The binder covered a mostly helical surface on a bacterial HTH araC/xylS-type domain-containing protein, where hydrophobic patches flanked a helix bearing histidine, arginine and aspartate side chains. All structures and outcomes here were computed predictions, not laboratory measurements.

Target sequence: MPMQHAVIGALPGGKLRRVMAYIQSNLHRELRLAELSAVVHMSPYHFARLFKRATGVSPYRFVVHRRMDASIALLTTSTSSISSIARAVGFKTASHFATTFRRLTGVTPSAYQAGRAGVANSRAATSSARHSA

Starting antibody Fv: VH: DVQLQESGPSLVKPSQTLSLTCSVTGDSITSGIWSWIRKFPGNRLEYMGYVNNGRVTYYNPSLKSRISITRDTSKNQYYLDLNSVTTEDTATYYCANEGKGYWGQGTLVTVSA VL: DIVLTQSPATLSVTPGNSVSLSCRASQSNYHRLHWYQQKSHESPRLLIKYAIESVSGIPSRFSGSGSGTDFTLSINSVETEDFGMYFCQQKSFFYSTFGGGTKLEIK

Structure prediction before any mutation:
């Protein structure tokens, strides 16, 4: 049966909510387009098109950005190795993770974890003398 | 069981430096993103900046020449210094860790002659 | 920087009725749009994360929706404890901006 194309719109809110929750819960592993579309009972092509209308981006780019957000949380809350964090958020290699992280955020994961890099303003606060000996 | 509490002066004169402390209990400031946010009269919110792992990683461009955010991990506290204040800096100041959903109660600071 | 425009500035509603609050972003940012409630004399409380995701402990009458740059917070059957300010927030990787807010008040 051909897909209905009469309505120009975004992925319905309930389906969008389900697939976004699925993505968030499964960032650690490979997420294929067919798998995501199956969550909402659509063909991969139809799903990708409607998902992009709903979110403004492809499913692949959306997943990458959610992985970056999750990695930032891990980088700021743990001392885990960069390779361990990369795997925890679904990258196969630490090298690919580091390249992607730097491309999107402007700093390396290791520099960010160590607190060595400023992001939007490189001028560091220097008033700590009044609060420490 | 995590608490953030702002403290500092409630009245500051124009041209002075506004200095606030956020005291954190129930979690360590050595990890995470620890922010300052203010609410003006009229209910507008402004994100001021944050400290991360002991280094400042962002200041709001509108404040960048006047703002300093620092921390003292031995006291589990982080700080806001805002230089050269004017009456337009009158606001309720909040410390927050938004990623974990923690906000202080806020402290009203009035800038007045 | 991403500018968030909230409308209306004030919304008067009789308890029991449903309302929708609007937040428009100047550019898309991967659904990094969050909704906060702030009642008088309280700190902000997160209601909806990532435009549509529920938050533990928040009543189900609050829901989020939206596409790329146009986002909506819906409150189904407003209750008296719901009156107050509502803000949308956009988070970049390291930085946030807020909308100007919508005041929800009793009609």
């Amino acid at each position: 049966m051909p897909m209905q194309h009469a309505v120009i719109g975004a992925l319905p809110g309930g389906k969008l909510r389900r697939v976004m929750a699925y993505i968030q819960s499964n960032l650690h592993r490979e997420l294929r387009l067919a798998e995501l579309s199956a969550v909402v009972h659509m063909s991969p092509y139809h799903f990708a098109r409607l998902f992009k209308r709903a979110t403004g981006v492809s499913p692949y780019r959306f997943v990458v950005h959610r992985r970056m957000d999750a990695s930032i949380a891990l980088l700021t809350t743990s001392t885990s190795s960069i390779s361990s964090i990369a795997r925890a958020v679904g990258f196969k290699t630490a090298s690919h993770f580091a390249t992607t992280f730097r491309r999107l955020t402007g700093v390396t994961p290791s520099a960010y974890q160590a607190g060595r890099a400023g992001v939007a303003n490189s001028r560091a606060a220097t008033s700590s003398a009044r609060h420490s000996a | 069981d995590v608490q953030l509490q702002e403290s500092g002066p409630s009245l500051v004169k124009p041209s002075q430096t506004l200095s606030l402390t956020c005291s954190v209990t129930g979690d360590s400031i050595t990890s995470g993103i620890w922010s300052w946010i203010r609410k003006f009269p009229g209910n507008r919110l402004e994100y001021m900046g944050y400290v991360n792992n002991g280094r400042v990683t962002y200041y709001n461009p509108s404040l960048k020449s006047r703002i300093s955010i620092t921390r003292d991990t031995s006291k589990n506290q982080y700080y806001l210094d805002l230089n050269s204040v004017t009456t337009e800096d009158t606001a309720t100041y909040y410390c927050a860790n938004e990623g974990k959903g923690y906000w202080g109660q806020g402290t009203l600071v009035t800038v007045s002659a | 920087d991403i500018v968030l425009t909230q409308s209306p500035a004030t919304l008067s509603v009789t308890p029991g009725n449903s309302v929708s609050l609007s937040c428009r972003a100047s550019q898309s940012n991967y659904h990094r749009l969050h909704w906060y409630q702030q009642k008088s004399h309280e700190s902000p409380r997160l209601l909806i994360k990532y435009a549509i995701e529920s938050v533990s402990g928040i009543p189900s009458r609050f829901s989020g929706s939206g596409s790329g740059t146009d986002f909506t917070l819906s409150i189904n059957s407003v209750e008296t404890e719901d009156f107050g300010m509502y803000f949308c927030q956009q988070k970049s990787f390291f930085y946030s901006t807020f909308g100007g807010g919508t005041k929800l008040e009793i009609k």

H: and L: mark the binder's heavy and light chains, and residues without a prefix belong to the target. Numbering is sequential along each chain and follows no antibody scheme.

At the start, the light chain's CDR loops reached from L16 and M20 across H65, R66 and D69 to T105. The heavy chain met T76, T77 and the stretch around Y112.

## Trial 1: CDR-H2 and CDR-L1

With H:R55->G, H:V56->I, L:Y30->F and L:H31->F, engagement with the target likely intensified, and this became the working design.

L:F31 traded histidine's hydrogen bond to the A54 backbone for packing against L16 and M20, while keeping T55. L:F30 retained V57 and H65, adding R61 and a backbone hydrogen bond to R66. H:I56 took over the G115 contact from H:R55. Better hydrophobic coverage plausibly helped, but the binder also moved, and no replacement was tested alone.

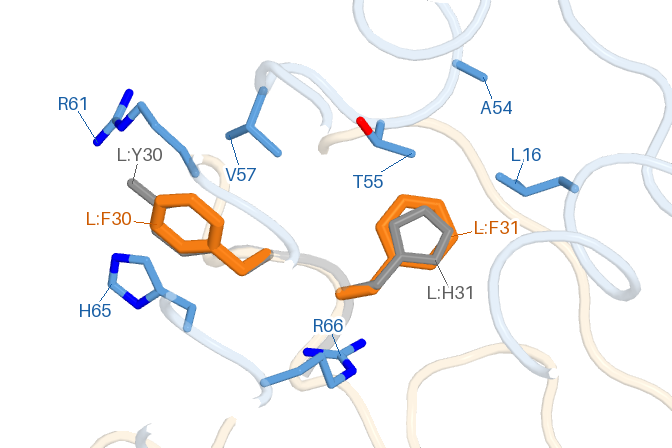
L:Y30->F and L:H31->F near L16, T55, V57 and H65, with old side chains gray, new ones orange and target residues blue. Here and below, any dashes link polar atoms that lie close in one sampled model; the text goes by what most predictions agree on, which may be fewer bonds.

## Trial 2: Polar light-chain loops

According to the structural model, L:F30->D, L:F31->Q, L:R32->Q and L:F94->S sharply decreased predicted binding.

The replacements removed three rings that had rested against the target, along with the arginine paired with D69. The variant could not be placed reliably, so its contacts were unknown, though lost packing and charge pairing were reasonable suspects.

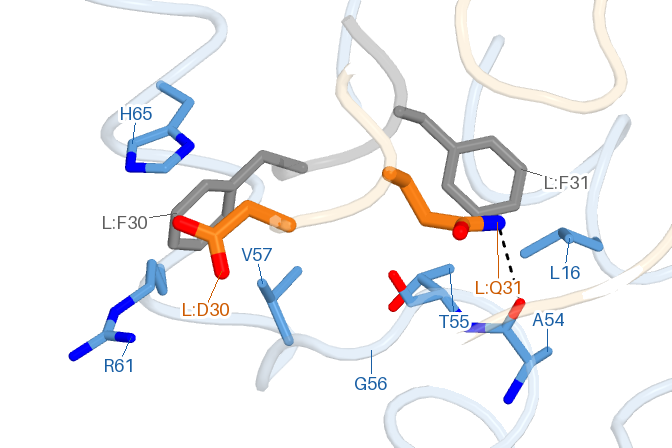
L:F30->D and L:F31->Q, shown with L16, T55, V57 and H65.

## Trial 3: Two amides in CDR-L1

The variant carrying L:F30->Q and L:R32->N was predicted to bind far more loosely than the working design.

Glutamine kept none of the ring's contacts with V57, R61 and H65. Asparagine, short and neutral, only grazed D69, where arginine had formed a salt bridge while hydrogen bonding to H65. New contacts elsewhere, including a salt bridge from L:E53 to R66, apparently could not compensate.

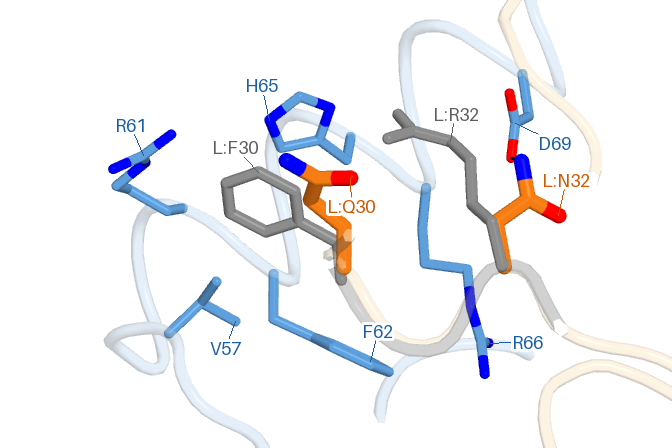
L:F30->Q and L:R32->N beside V57, H65, R66 and D69.

## Trial 4: Redistributing bulk

With H:I33->L, H:N52->F, L:F30->G and L:I52->F, the binder likely ranked far below the working design.

H:F52 settled against Y112, G115 and V119 in place of a hydrogen bond to the Y112 backbone, while H:L33 lost T76. Glycine gave up the L:F30 packing, and L:F52 kept M20 but not L16 or R17. The losses were too scattered to blame on one replacement.

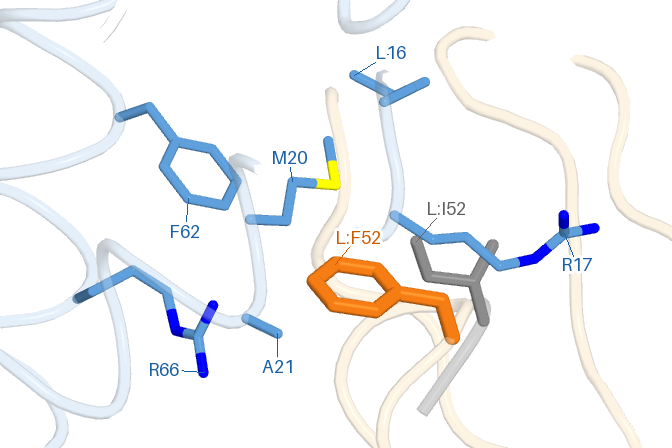
L:I52->F with L16, R17, M20 and their neighbors.

## Trial 5: CDR-H1 and two light-chain aromatics

Under H:S31->Q, H:G32->M, L:Y50->R and L:F94->Q, the interface was expected to become much weaker.

L:Y50 had lain against R66 and hydrogen bonded to D69. Arginine instead put a positive charge near R66, probably causing repulsion. None of the other new residues held a lasting contact, so the H:G32 backbone bond to T76 and the L:F94 packing against T105 and Y112 both disappeared.

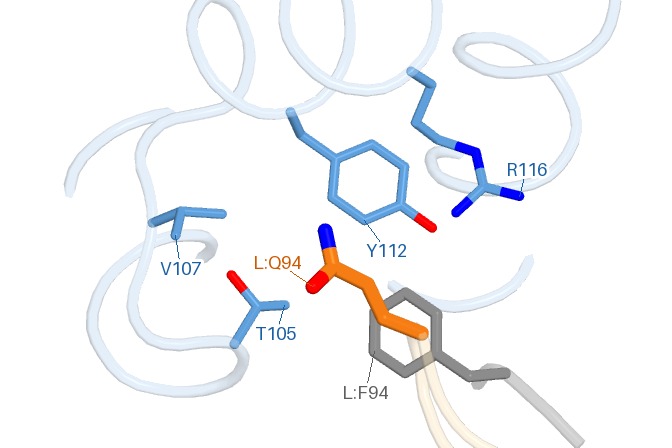
L:F94->Q near T105, V107 and Y112.

## Trial 6: A charge in CDR-L3

In simulations of the complex, the variant with H:G55->T and L:F93->R was predicted to bind less favorably than the working design.

L:F93 had nestled among M68, I72, L104 and T105, whereas arginine merely brushed L104. This largely nonpolar patch probably offered little to a charged group. H:T55 made only glancing contact with A114 and G115, though losing glycine's flexibility may also have mattered.

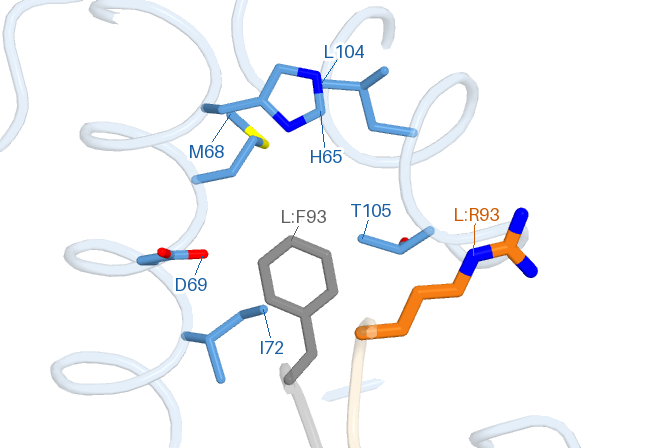
L:F93->R with M68, I72, L104 and T105.

## Trial 7: CDR-H1 and CDR-L2

After H:S31->R and L:I52->T, engagement with the target likely remained about steady, and the working design was kept.

H:R31 skimmed T76 and T77, as serine had. The smaller L:T52 still met R17 but lost L16, M20 and its backbone hydrogen bond. New hydrogen bonds from H:N53 to Q113 and from the L:F31 backbone to R66 may have offset those losses.

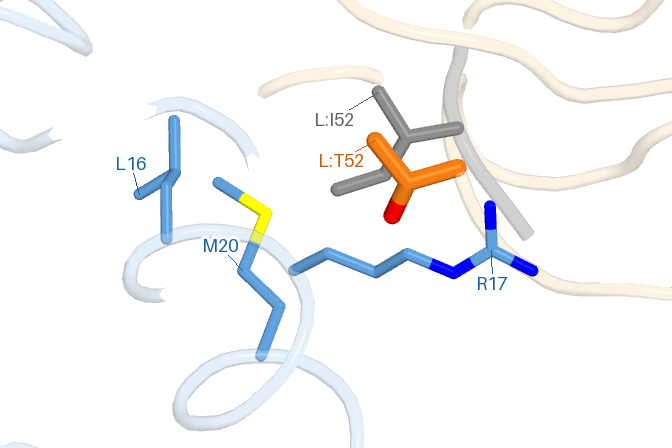
L:I52->T beside L16, R17 and M20.

## Trial 8: Tyrosine opposite D69

In the structural model, L:R32->Y alone greatly decreased predicted binding.

Tyrosine still lay against H65 and D69 and bonded to the H65 backbone. However, the D69 salt bridge and the hydrogen bond to the H65 side chain vanished, as did the L:F30 backbone bond to R66. Since packing survived, the result suggested that this site needed arginine's charge and hydrogen bond donors as well as its bulk.

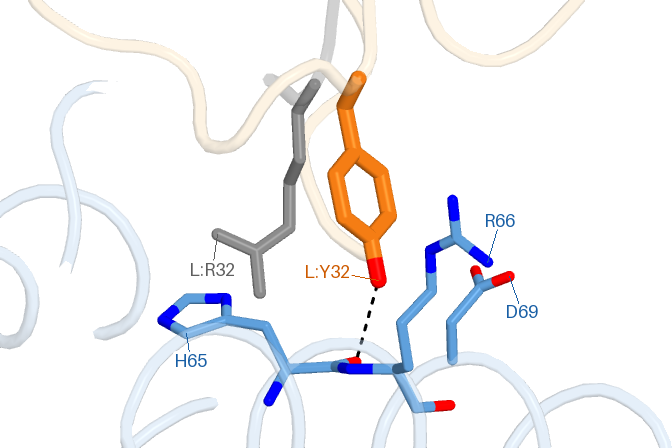
L:R32->Y facing H65, R66 and D69.

## Trial 9: The heavy-chain rim

Together, H:S31->N and H:Y50->V gave looser predicted binding than the working design.

H:N31 stayed at the fringe of T76 and T77, and H:V50 lost tyrosine's faint touch on Y112. These small differences did not readily explain the outcome. The binder shifted, so the ring may have been supporting its neighbors.

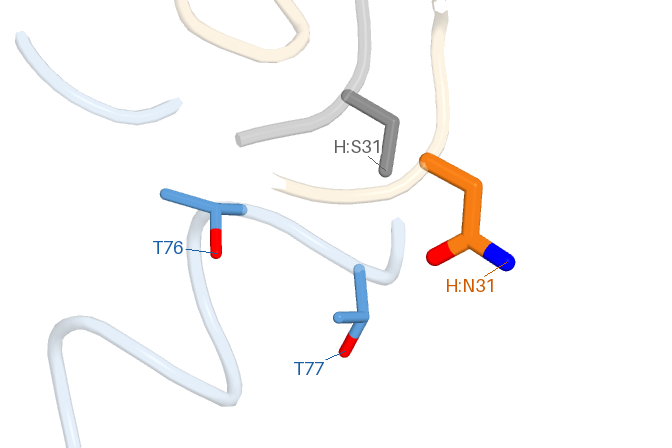
H:S31->N next to T76 and T77.

## Trial 10: Threonine and proline

With H:G32->T and L:F31->P, the variant likely fell far below the working design as a binder.

Threonine lost glycine's backbone-to-backbone hydrogen bond with T76. Proline gave up L16 and M20 and only skirted T55 and V57, while the backbone bonds from L:F30 and L:I52 also broke. Both replacements restricted backbone shape, which may have spread their effects beyond their own positions.

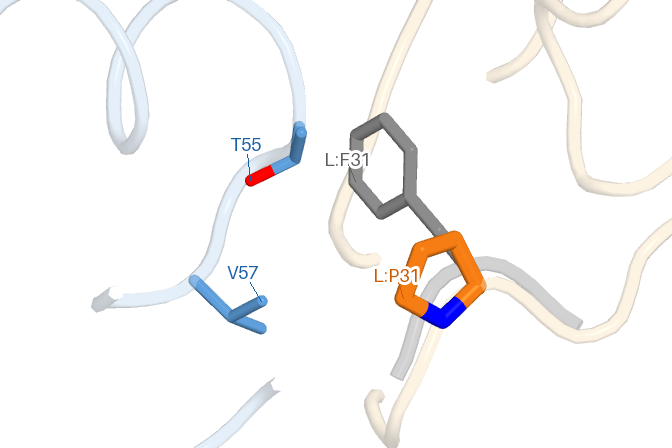
L:F31->P near T55 and V57, with the old binder laid onto the new pose.

## Trial 11: A ring in CDR-H1

Under H:I33->Y, the modelled interface became neither clearly stronger nor weaker, and the replacement was not carried forward.

Tyrosine preserved the T76 contact and added both packing and a hydrogen bond with Y112 as the binder shifted. The contacts did not explain why these additions brought no gain.

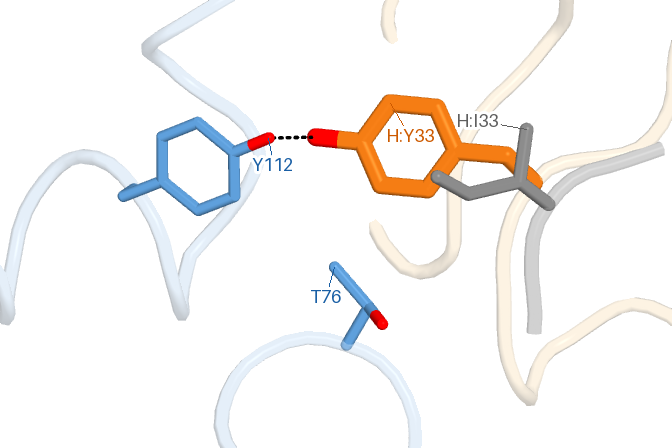
H:I33->Y with T76 and Y112, the old binder superimposed on the new pose.

## Trial 12: Leucines in CDR-L1, changes in CDR-H2

According to the structural model, H:Y50->G, H:G54->D, L:S28->L and L:R32->L were expected to reduce binding severely.

No dependable arrangement of the complex emerged. The first three positions had made only marginal contact, whereas L:R32 had held H65 and D69. Leucine could supply neither its charge nor its side-chain hydrogen bonds, echoing trial 8, although the other replacements may have contributed.

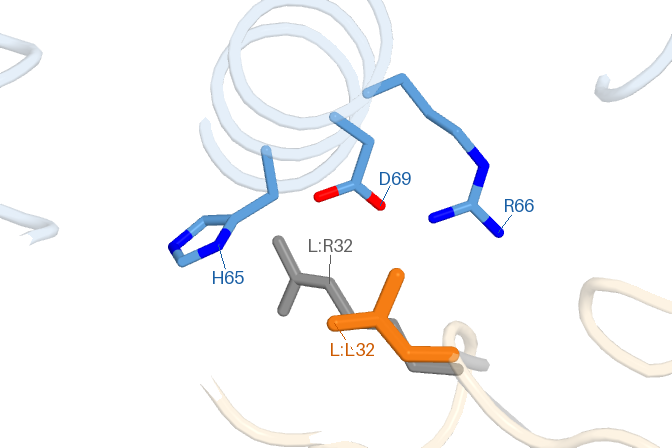
L:R32->L near H65, R66 and D69, with the variant laid onto the earlier design's pose.

## Trial 13: Alanine in CDR-L3

In simulations, the L:S96->A variant was predicted to bind more favorably than the working design, and it took that design's place.

Neither serine nor alanine made sustained contact with the target. The binder's position changed, however, and nearby L:F94 gained packing against V107. Removing the hydroxyl may have let the loop settle differently, which would make the benefit indirect.

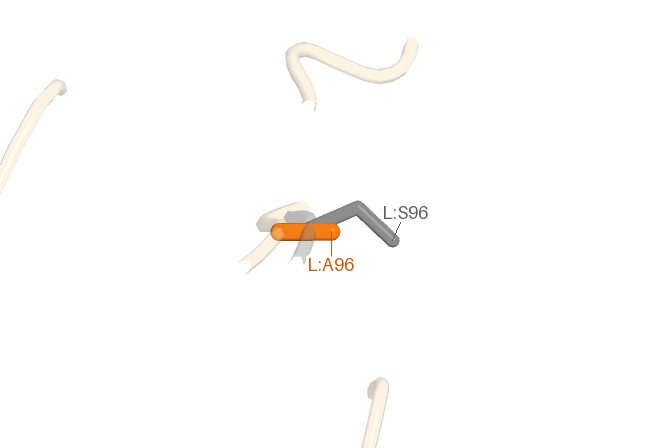
L:S96->A, with no target residue close enough to be drawn.

## Trial 14: A leucine on each chain

With H:T30->L and L:F94->L, engagement with the target likely faded.

L:F94 had by now spanned T105, V107, Y112 and V119, but leucine scarcely reached T105 and Y112. H:L30 remained as peripheral to T76 as threonine had been. The lost ring seemed the likelier cause, suggesting that this patch called for a broad side chain as well as a hydrophobic one.

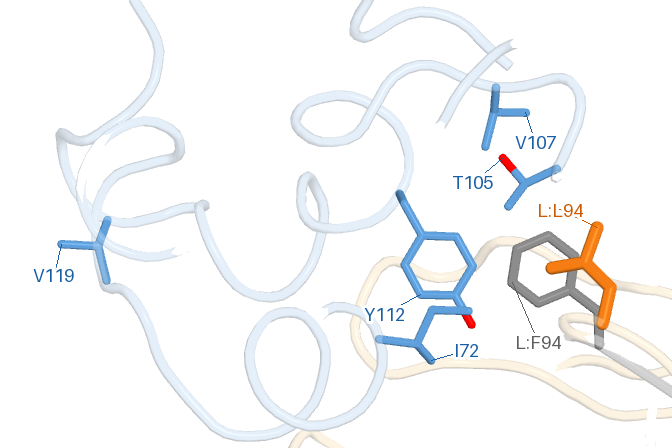
L:F94->L among T105, V107, Y112 and V119.

## Trial 15: Isoleucine to leucine

The pair H:I56->L and L:I52->L was predicted to make the binder hold more tightly, and both entered the working design.

H:L56 kept Y112 and G115, while L:L52 kept L16, R17, M20 and the backbone bond to R17. Nearby in CDR-H2, H:N53 gained a hydrogen bond to the Q113 backbone. Moving the side-chain branch point may have eased the fit at either site while preserving its nonpolar character.

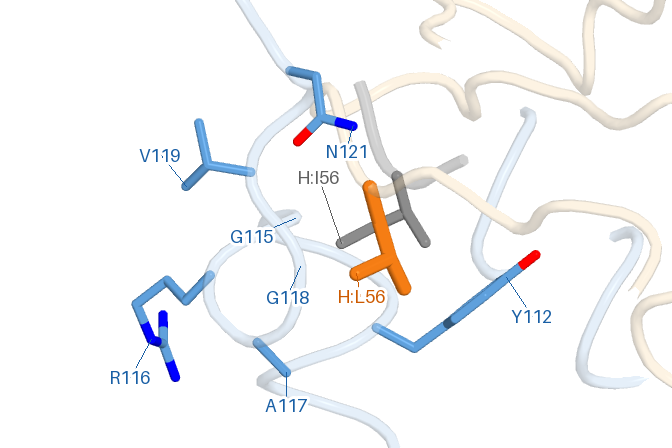
H:I56->L beside Y112, G115 and V119.

## Trial 16: Across three loops

With H:Y50->F, H:G54->N, L:F30->L and L:E53->L, the binder likely ranked below the working design.

H:Y50 had come to hydrogen bond with Y112, which phenylalanine, lacking the hydroxyl, could not do. H:N52 and H:N53 also lost their bonds to Y112 and Q113. L:L30 kept V57 and H65 but no longer covered R61 and F62. Fresh contacts, including L:L53 against M20, A21 and Q24, apparently did not repay these losses.

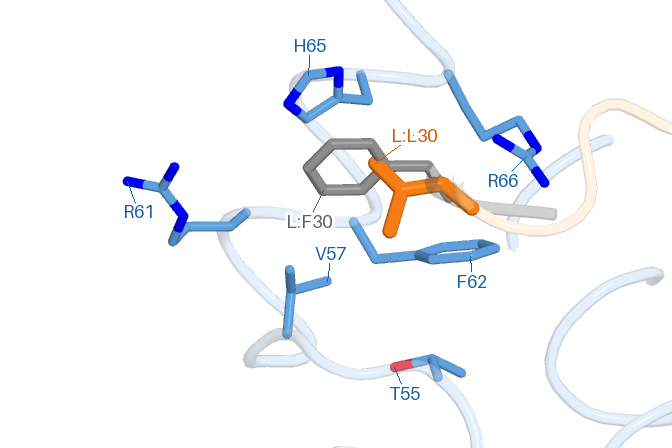
L:F30->L with V57, R61, F62 and H65.

## Trial 17: Heavy-chain loops and an aspartate

Under H:S31->T, H:I33->L, H:G55->S and L:S28->D, the computed interface became weaker.

H:T31 gained packing against T77 and H:L33 kept T76, but H:S55 lost glycine's fleeting contacts. L:D28 dropped serine's hydrogen bond to the T55 backbone, perhaps because aspartate had no hydroxyl to donate one. As the binder moved, H:Y50 and H:N52 also lost their bonds to Y112, leaving several possible causes.

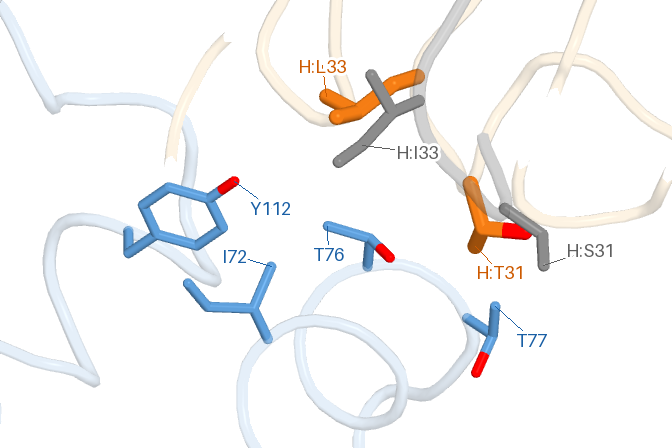
H:I33->L and H:S31->T near I72, T76, T77 and Y112.

## What the predictions favored

The best design was the one from trial 15, predicted to bind far better than the start and modelled with a confident interface. It carried H:R55->G, H:V56->L, L:Y30->F, L:H31->F, L:I52->L and L:S96->A.

Its sequence: VH: DVQLQESGPSLVKPSQTLSLTCSVTGDSITSGIWSWIRKFPGNRLEYMGYVNNGGLTYYNPSLKSRISITRDTSKNQYYLDLNSVTTEDTATYYCANEGKGYWGQGTLVTVSA VL: DIVLTQSPATLSVTPGNSVSLSCRASQSNFFRLHWYQQKSHESPRLLIKYALESVSGIPSRFSGSGSGTDFTLSINSVETEDFGMYFCQQKSFFYATFGGGTKLEIK

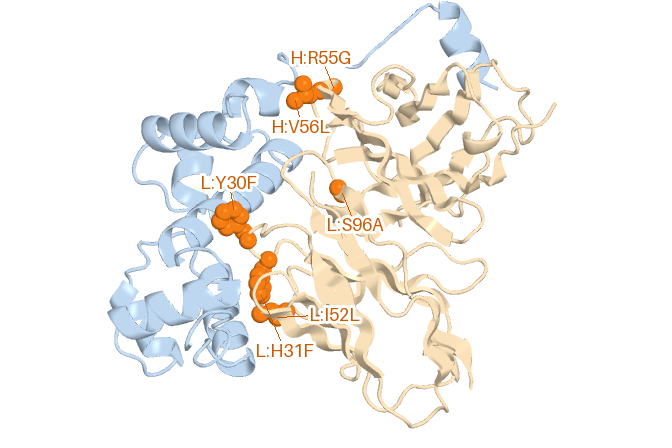
The whole final complex, with the target pale blue, the binder pale orange and side chains that differ from the start as orange spheres.

The predictions favored a charge pair surrounded by hydrophobic packing. The clearest evidence was for L:R32 opposite H65 and D69. Around it, the preferred residues were aromatic: L:F30 against V57 and H65, L:F31 against L16 and M20, L:Y50 against R66, L:F93 against M68, I72 and L104, and L:F94 against T105 and Y112. These preferences came from combined replacements and were less certain individually.

On the heavy chain, the favored arrangement kept H:G32 bonded to the T76 backbone, with H:Y50, H:N52 and H:N53 offering hydrogen bonds to Y112 and Q113. H:L56 and L:L52 were favored as a pair, although a variant with L:T52 was tolerated, and the small L:A96 helped without steady contact of its own.

The changes to avoid, by these predictions, were neutralizing L:R32, exchanging the light-chain phenylalanines for smaller or polar residues, placing a positive charge beside R66, and disturbing the loops whose backbones bonded to the target.